# Mutations in a nanobody modelled against a four helix bundle protein

The target was a four helix bundle protein from the Bacteroidota/Chlorobiota group.

Target sequence, possibly a single domain of the protein: MFDDEDNDFDFNEEDFDPSEFQREQERIHNLPVYKKAMEIAAITQAICESIDPKKDDLDIRSMMLQNAYVIGSKISGAEGGDLFTLRMENAVIIKIHARELLAQTSLCQAEGLSNNHYLQILRDEIEQFKLLFIEWVKSFDKTNDIKDDWGLFYD

Starting nanobody (VHH), numbered sequentially like the target: EVQLVESGGGLVQPGRSLTLSCAASGFTVDVYYMGWYRQAPGKQRELVAAIVVKHIIYADSVKGRFTISRDNAKNSIYLQMNSLRPEDTALYYCAATNFPFSYKKRYWGQGTQVTVSS

Structure prediction before any mutation:
């Protein structure tokens, strides 16, 4: 995590604890759901790099990589705060992008872009991610919340 | 500081075998990806083989002829290249990534030349 916003304001540096920031980043990076997301991104990249670019007229590789990277970034976003609704918004985005990545393995197979054995590895990893995602979402504290002013999650 | 050092390149006749080695040092976090890439003159760099966590992926052009392996005790990966062909002639690079969400942290070796000449 290296994208700190540049602030013109004076901060009281006595309130910032670099060791606490480091421990929080380590906690997030050691979450089973986050580790699996990192594995999926690495697998997706290797698959995409094995595809002959001349055959990928639809640019499926770019779509797959985008989906894989959003999954990891949104886990970090959901861990950056503790309000239930905001965490669930990130979780919905993760679910959508994971499902799109899964569908794209079928498109790759139909277009003959990659070996189906490697695509099946990715499908299996996404299934494992789903199981970890379900347990991770169950851990969200529903009592720490504010009402969404767009009407989500209040039916 | 992170370093990747390749070795084992050379000139070989078609049909023969060669083993490339890549020694990695200076990593302080988990390495999710290590692999071999190659670049022939006038061509784009392409993946040859990778170990991605516990999975191995090969380019179609080398599957069945090349084998990637890892020795965690030596922090090294290897590429066993059998049945070499002239089209395998290239500069071979070792690469590693410890954070797959950002390519700013992909590390590369200097490359080792493999020339397959009849």

All structures and effects described here were predicted by computation, and none rests on a binding measurement.

## 1. Y58R+Y103F

In the starting design, the first parent, binder Tyr58 in CDR2 made a backbone hydrogen bond to target Tyr118, and Tyr103 in CDR3 lay against target Tyr69. Y58R+Y103F left the modelled interface about as good as before, and the parent was kept. Arg58 preserved the bond, as expected for a main-chain interaction, while Phe103 had no lasting contact. The contact between position 103 and Tyr69 therefore appeared dispensable.

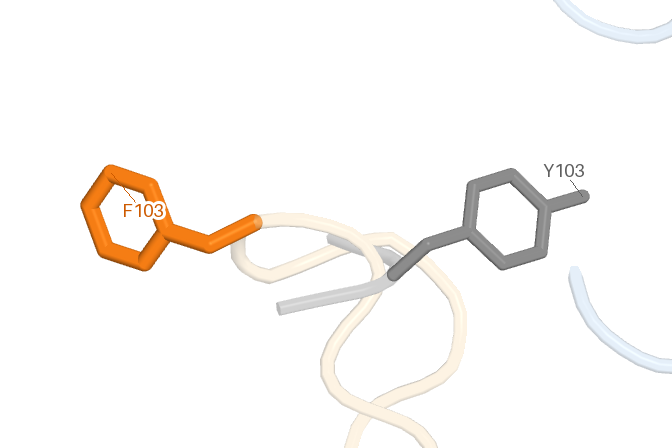
Y103F with the old binder laid onto the new pose, the old side chain gray and the new one orange; target residues, blue in close-ups, are too distant to appear here. Each close-up shows one of several predicted models, with close polar atoms joined by dashes; the discussion ignores those that don't recur across predictions.

## 2. P100D

P100D replaced a CDR3 proline that rested on target Met38 and Ala42. The variant outperformed the parent in silico and took its place. Asp100 only grazed target His29 and Tyr34, but its neighbours shifted: binder Phe99 exchanged target Met38 for Ala41, Phe101 reached target Ser73, and Lys104 hydrogen-bonded to target Gln45. Removing the rigid proline ring probably let the loop settle more favorably against the helices.

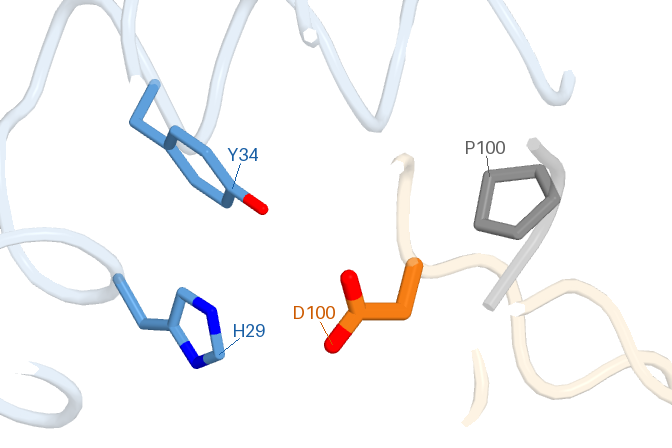
P100D beside target His29 and Tyr34, with the old binder laid onto the new pose.

## 3. I57W+Y58I

I57W+Y58I altered binder Ile57, which sat against target Ala46 and Tyr118, and Tyr58, whose backbone bonded to that same tyrosine. The predicted effect was negative, and neither mutation was kept. Trp57 retained both partners, but Ile58 lost the hydrogen bond. Binder Leu47 also left target Glu49 and Ser50, and His55 left target Ile43. Although binder Val52 and Val53 gained contacts, the large indole may have disturbed how the nanobody was seated.

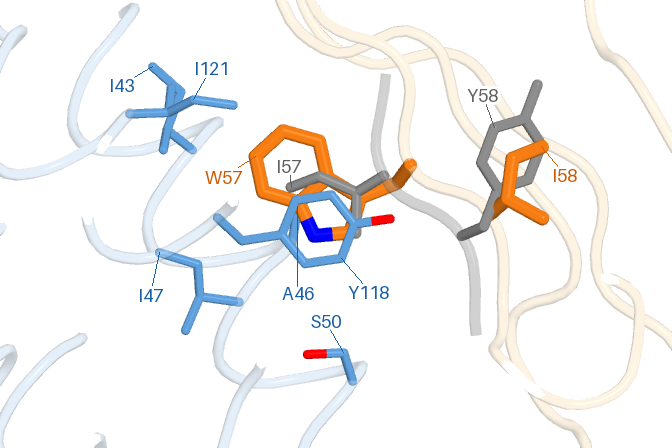
I57W+Y58I with target Ile43, Ala46, Ile47, Ser50, Tyr118 and Ile121.

## 4. I57M+F101N

I57M+F101N changed the same isoleucine together with binder Phe101, whose ring lay among target Tyr34, Ala37, Met38, Ala41, Tyr69, Gly72 and Ser73. The modelled interface deteriorated, so the parent stayed. Met57 kept target Ala46 and Tyr118 and added Ile47. Asn101 traded the ring's broad packing for a backbone hydrogen bond to target Tyr34 and a hydrogen bond to Ser76. This pair alone could not show which change was costly.

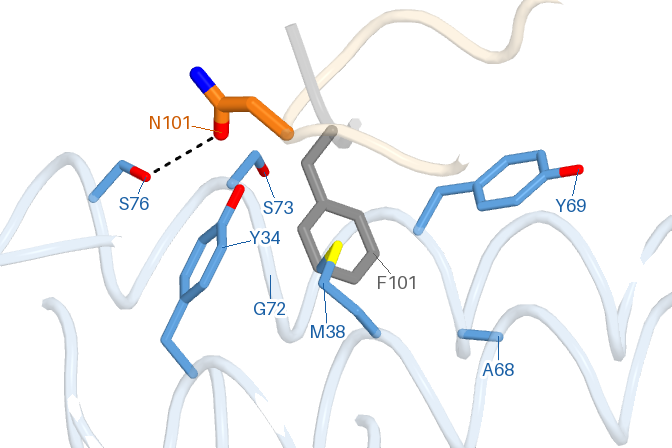
F101N among target Tyr34, Met38, Tyr69, Gly72, Ser73 and Ser76.

## 5. T97D

T97D placed an acid at CDR3 residue Thr97, which had no persistent contact with the target. The variant underperformed in silico and was dropped. Asp97 made no lasting contact either, while binder Phe99 regained target Met38 and Leu47 lost target Glu49. These contacts did not clearly explain the result, although an added negative charge may be unwelcome on a surface that faces Glu49.

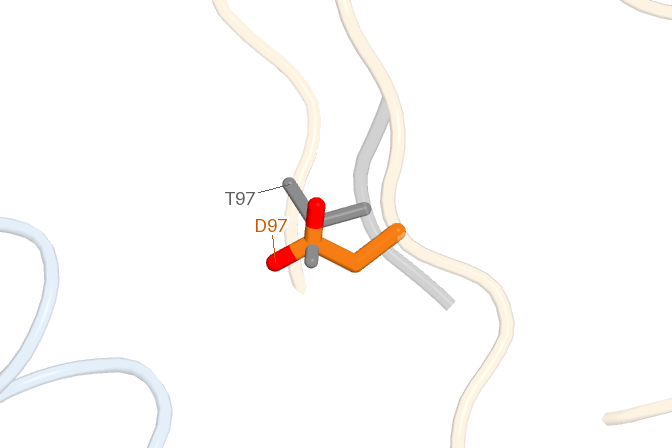
T97D, with no target residue close enough to be drawn.

## 6. Y33S+I57L

Y33S+I57L shortened CDR1 residue Tyr33, which covered target Ala42, Gln45 and Ala46 and hydrogen-bonded to Glu49, and moved the branch point of Ile57 beside target Ala46 and Tyr118. The pair had a negative predicted effect and was set aside. Ser33 no longer engaged the target. Leu57 kept the isoleucine's partners, but binder Leu47 lost target Glu49 and Ser50. Either the space left at position 33 or the altered shape at position 57 could have been responsible.

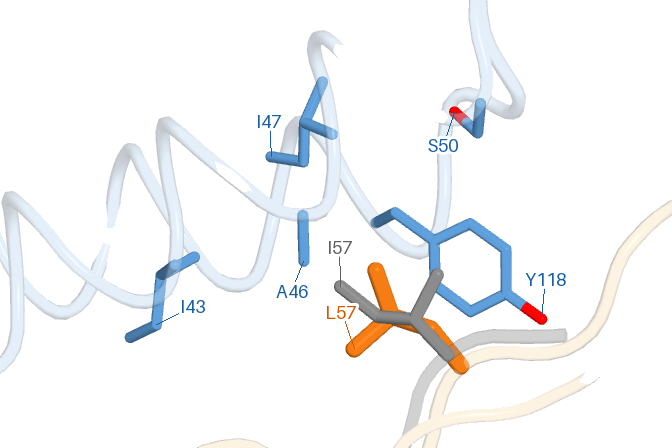
I57L with target Ile43, Ala46, Ile47, Ser50 and Tyr118.

## 7. I57W

I57W alone enlarged the binder side chain facing target Ala46 and Tyr118. The modelled interface deteriorated sharply, and Ile57 was retained. Trp57 touched the same residues, and binder Val52 and Val53 gained target Ala46 and Ile43, respectively. However, framework Tyr37 lost its packing against target Glu49, and Leu47 parted from both Glu49 and Ser50. The indole probably acted as a wedge, lifting the framework from this helix. Why the penalty was milder alongside Y58I in variant 3 was unclear.

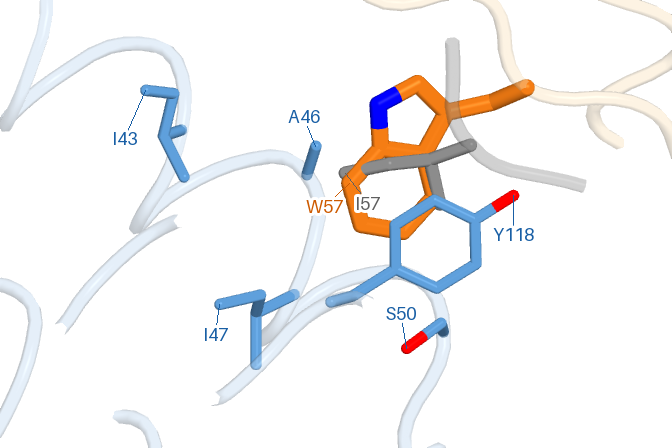
I57W with target Ile43, Ala46, Ile47, Ser50 and Tyr118.

## 8. I57M

I57M substituted a flexible, unbranched chain for the isoleucine against target Ala46 and Tyr118. In silico it underperformed the parent, which was kept. Met57 additionally reached target Ile47, but binder Leu47 lost target Ser50. Together with the tryptophan and leucine variants, this suggested that the site suits the compact, β-branched shape of isoleucine, and that hydrophobicity alone is insufficient. I57M could also account for the decline in variant 4.

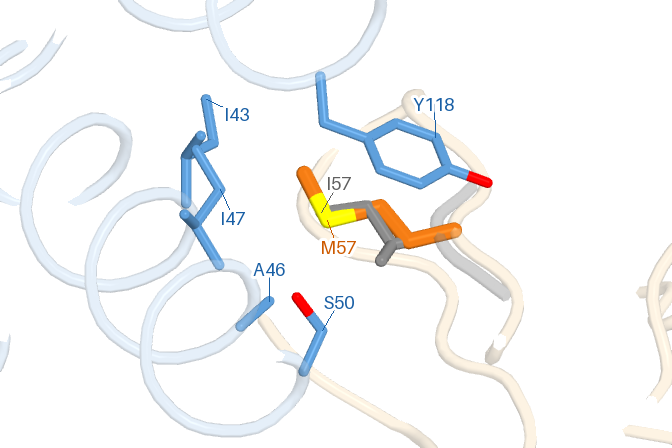
I57M with target Ile43, Ala46, Ile47, Ser50 and Tyr118.

## 9. S102Y

S102Y added an aromatic ring at CDR3 residue Ser102, which had no stable partner on the target in this parent. The predicted effect was neutral, and the mutation was not carried forward. Tyr102 leaned on target Ser76, but a small polar side chain presumably offered the ring little hydrophobic surface to bury.

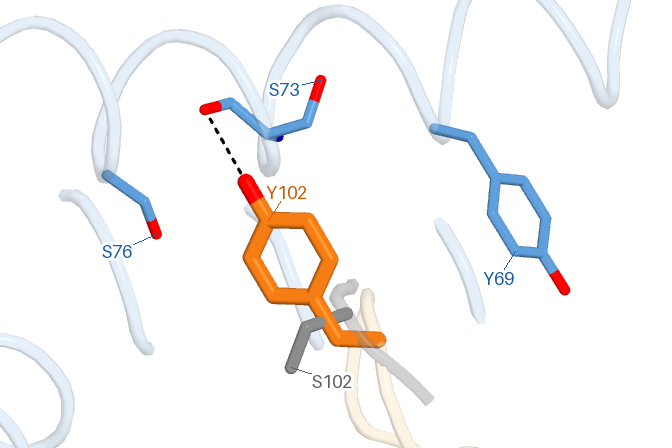
S102Y near target Tyr69, Ser73 and Ser76.

## 10. V53S+F101N

V53S+F101N made two hydrophobic binder residues polar: Val53, next to target Glu39, and Phe101, in the patch that included target Met38, Ala41 and Tyr69. The variant performed on a par with the parent in silico and was not adopted. Ser53 still met Glu39, and Asn101 again bonded to target Tyr34 through the backbone and to Ser76. These polar contacts may have compensated for the lost ring, which further implicated I57M in variant 4.

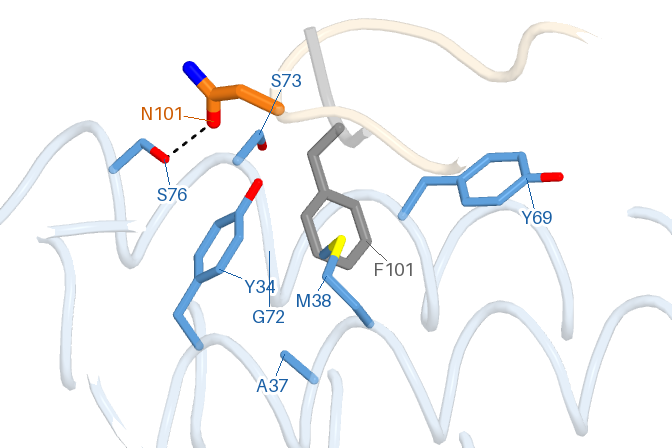
F101N with target Tyr34, Ala37, Met38, Tyr69, Gly72, Ser73 and Ser76.

## 11. Y58M

Y58M removed the ring of binder Tyr58, the residue whose backbone bonded to target Tyr118. The modelled interface neither improved nor deteriorated appreciably, and the parent stood. Met58 kept the bond, and binder Phe101 lost target Ser73 at no evident cost. As with arginine in variant 1, the side chain seemed to matter little while the main chain stayed in place.

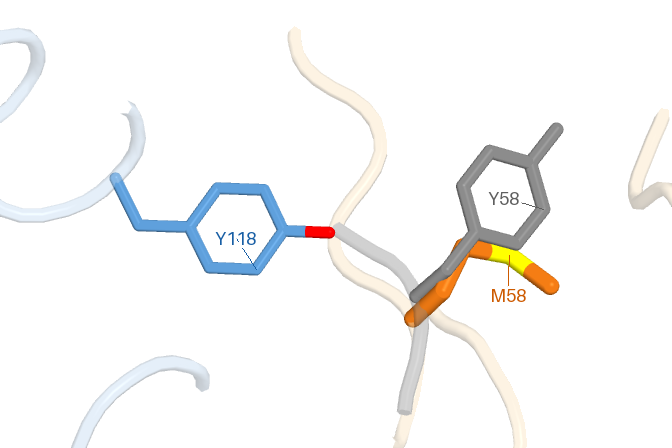
Y58M beside target Tyr118.

## 12. Y33L+F101Y

Y33L+F101Y replaced binder Tyr33, which contacted target Ala42, Gln45, Ala46 and Glu49, and added a hydroxyl to Phe101 in its patch around target Met38 and Tyr69. The modelled interface improved, and this variant became the parent.

Leu33 rested on target Gln45 and gave up the hydrogen bond to Glu49. Tyr101 took on different partners, hydrogen-bonding to target Gln25, lying against Gln25 and Ser76, and making a backbone bond to Tyr34. Binder Asp100 gained a hydrogen bond to target His29, while Val52 and Phe99 picked up target Ala46 and Met38, respectively. The hydroxyl may have anchored CDR3 in a more polar setting, but neither mutation was tested alone.

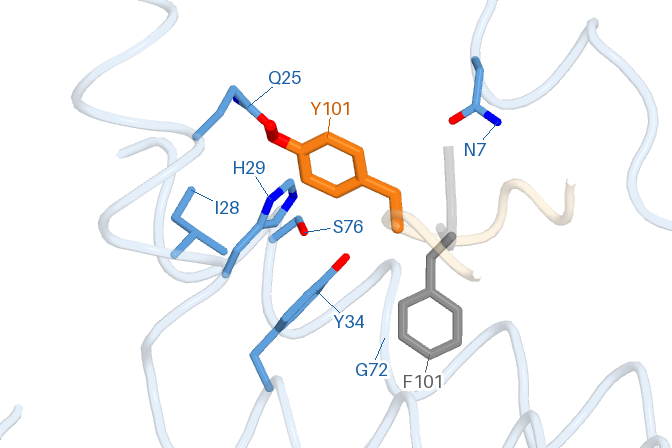
F101Y with target Gln25, Ile28, His29, Tyr34, Gly72 and Ser76.

## 13. D30E+Y103I

D30E+Y103I changed two peripheral binder residues: Asp30 in CDR1, which lacked a consistent contact, and Tyr103, which only brushed target Phe2. No clear effect was predicted, and the parent was retained. Neither new side chain engaged the target. Binder Ser102 gained a backbone hydrogen bond to target Tyr34, whereas Asp100 lost its bond to target His29 and Tyr101 left target Ser76. These small shifts may have cancelled out.

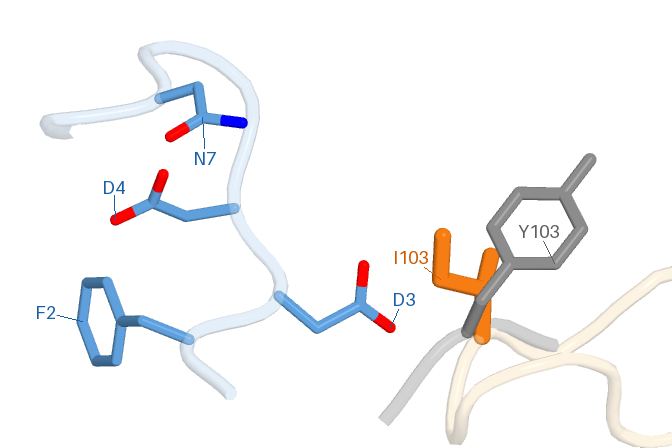
Y103I near target Phe2, Asp3, Asp4 and Asn7.

## 14. R106W

R106W replaced the CDR3 arginine that formed a salt bridge with target Glu49. The predicted effect was strongly negative, and Arg106 was kept. Trp106 lay against target Gln45, while binder Val52 lost target Ala46 and Tyr101 lost target Ser76. A neutral ring cannot balance a carboxylate's charge, so the missing ion pair was the likeliest cause, particularly as Glu49 no longer had a hydrogen bond from binder position 33.

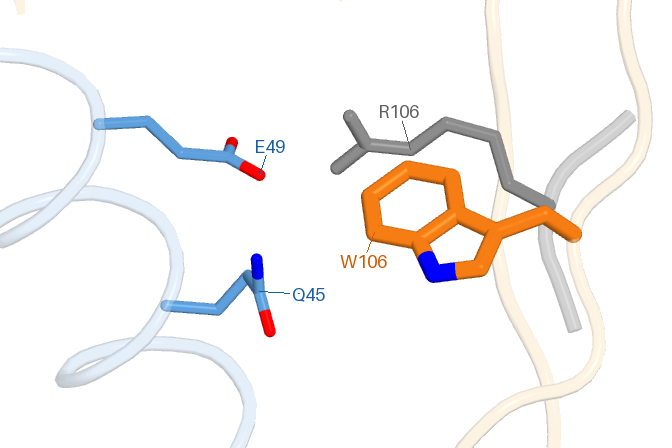
R106W with target Gln45 and Glu49.

## 15. F99Y+Y103F

F99Y+Y103F added a hydroxyl to binder Phe99, which contacted target Met38, Ala41, Ala42, Gln45 and Tyr69, and removed one from Tyr103, at the edge of target Phe2. The variant roughly matched the parent in silico and did not replace it. Tyr99 kept Met38, Ala41 and Ala42 and hydrogen-bonded to the backbone of Ala41, while Phe103 skimmed Tyr69. The new bond may have been offset by losses, including the links from binder Asp100 to target His29 and from Tyr101 to target Ser76.

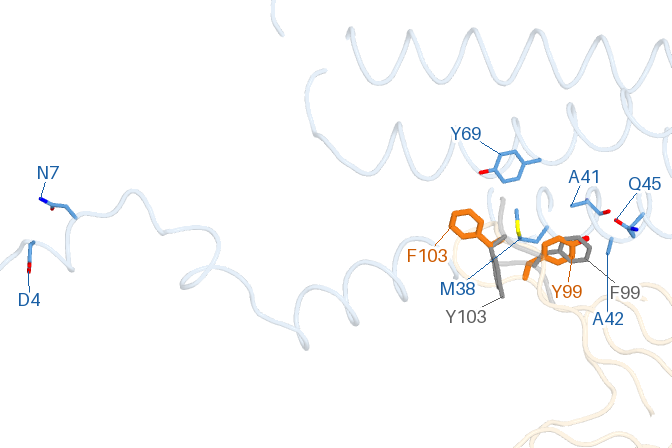
F99Y+Y103F with target Met38, Ala41, Ala42, Gln45 and Tyr69.

## 16. S102G+Y103I

S102G+Y103I altered binder Ser102, which in this parent sat against target Tyr69 and Ser73, and Tyr103, with its marginal contact to target Phe2. The predicted effect was positive, and both mutations were carried forward.

Gly102 only lightly touched target Tyr69, Gly72 and Ser73, and Ile103 had no regular partner. Elsewhere, binder Val31, Leu33 and Asp100 gained packing against target Met38, Ala42 and His29, respectively. Binder Tyr32 left target Met38 and Glu39, and Val52 left target Ala46. Glycine may have allowed a less strained turn in CDR3. The neutral result with Y103I in variant 13 was consistent with that reading, although S102G was never isolated.

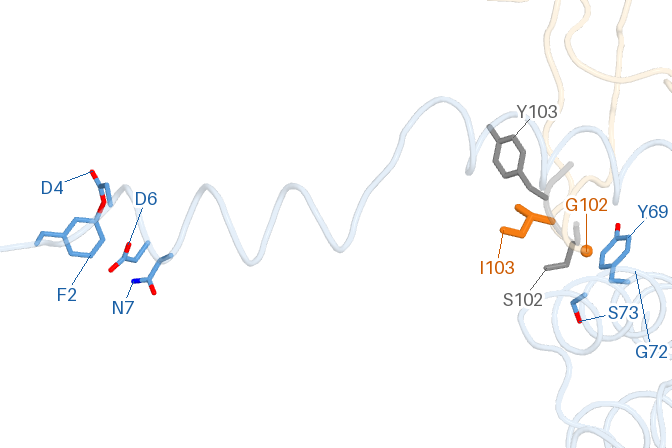
S102G+Y103I with target Phe2, Asp4, Asp6, Asn7, Tyr69, Gly72 and Ser73.

## 17. I56V+R106L

I56V+R106L trimmed binder Ile56, which scarcely reached target Tyr118, and removed the charge of Arg106 opposite target Glu49. Relative to the parent, the modelled interface deteriorated, and the pair was discarded. Val56 remained marginal, and Leu106 merely grazed target Gln45. Binder Tyr32 and Thr97 gained contacts, while Val31, Ile57 and Phe99 lost some. In view of variant 14, the broken salt bridge was the more plausible cause.

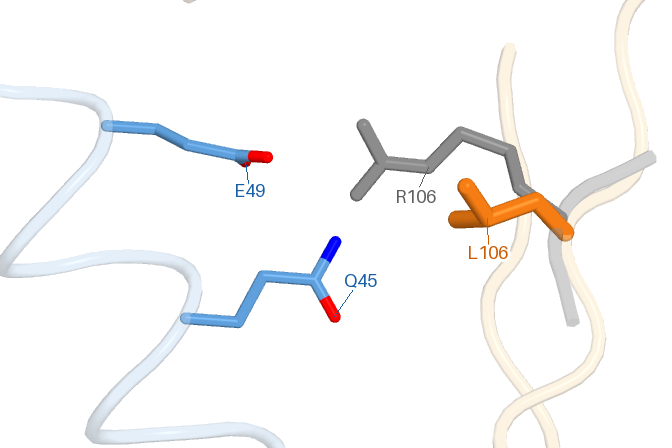
R106L with target Gln45 and Glu49.

## 18. V53H+K104S

V53H+K104S changed binder Val53, which abutted target Glu39, and Lys104, which lay along target Gln45. The variant underperformed in silico, leaving the parent in place. His53 kept only a faint contact with Glu39, and Ser104 left Gln45 and just reached target Tyr69. Binder Tyr101 gained contacts with target His29 and Tyr34, but Val31, Ile57 and Asp100 lost packing against target Met38, Ile47 and His29, respectively. Losing the long, positive lysine near an acid-rich surface may have been costly, though a poor fit of histidine could not be excluded.

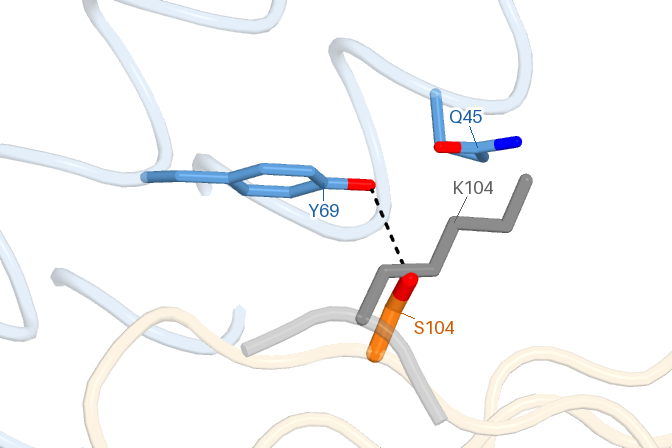
K104S with target Gln45 and Tyr69.

## Final design and target preferences

The best design was variant 16, which carried Y33L+P100D+F101Y+S102G+Y103I and outperformed the starting nanobody in silico by a wide margin. Its interface was predicted with confidence.

Final sequence: EVQLVESGGGLVQPGRSLTLSCAASGFTVDVYLMGWYRQAPGKQRELVAAIVVKHIIYADSVKGRFTISRDNAKNSIYLQMNSLRPEDTALYYCAATNFDYGIKKRYWGQGTQVTVSS

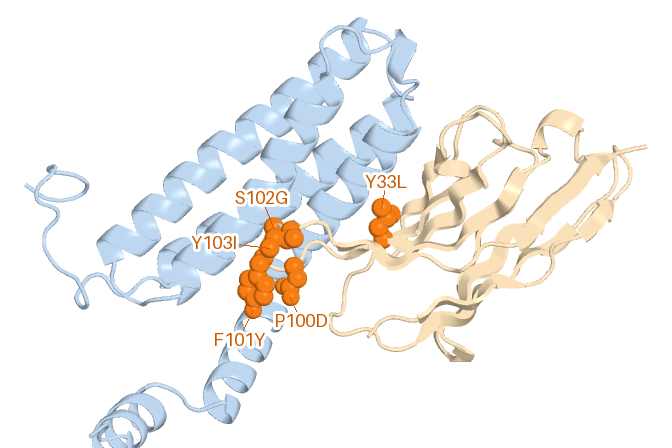
The whole final complex, with the target pale blue, the binder pale orange and the side chains that differ from the start as orange spheres.

The predictions favored a binder that covered the target helix from Met38 to Ser50 with well-fitted hydrophobic side chains and supplied partners for the surrounding charges. Binder Val31, Leu33, Leu47, Val52, Ile57 and Phe99 provided that cover. The clearest preferences were for isoleucine at position 57, against target Ala46, Ile47 and Tyr118, and for arginine at position 106, which shared target Glu49 with framework Tyr37. In the final model, binder Asp30 also paired with target Lys35, His55 bonded to target Glu125, and the backbone of Tyr58 bonded to target Tyr118.

In CDR3, the models favored an aromatic ring at position 99 and aspartate over proline at 100, where it ultimately bonded to target His29 and Tyr34. Tyr101, reaching target Gln25, was favored together with Leu33, and Gly102 together with Ile103. Positions 58 and 103 tolerated several side chains. The predictions argued against bulky or unbranched residues at 57, uncharged hydrophobic residues at 106 and aspartate at 97. Less certainly, because they were seen only in paired mutations, Ser33, Leu57, His53 and Ser104 were also disfavored in the binder.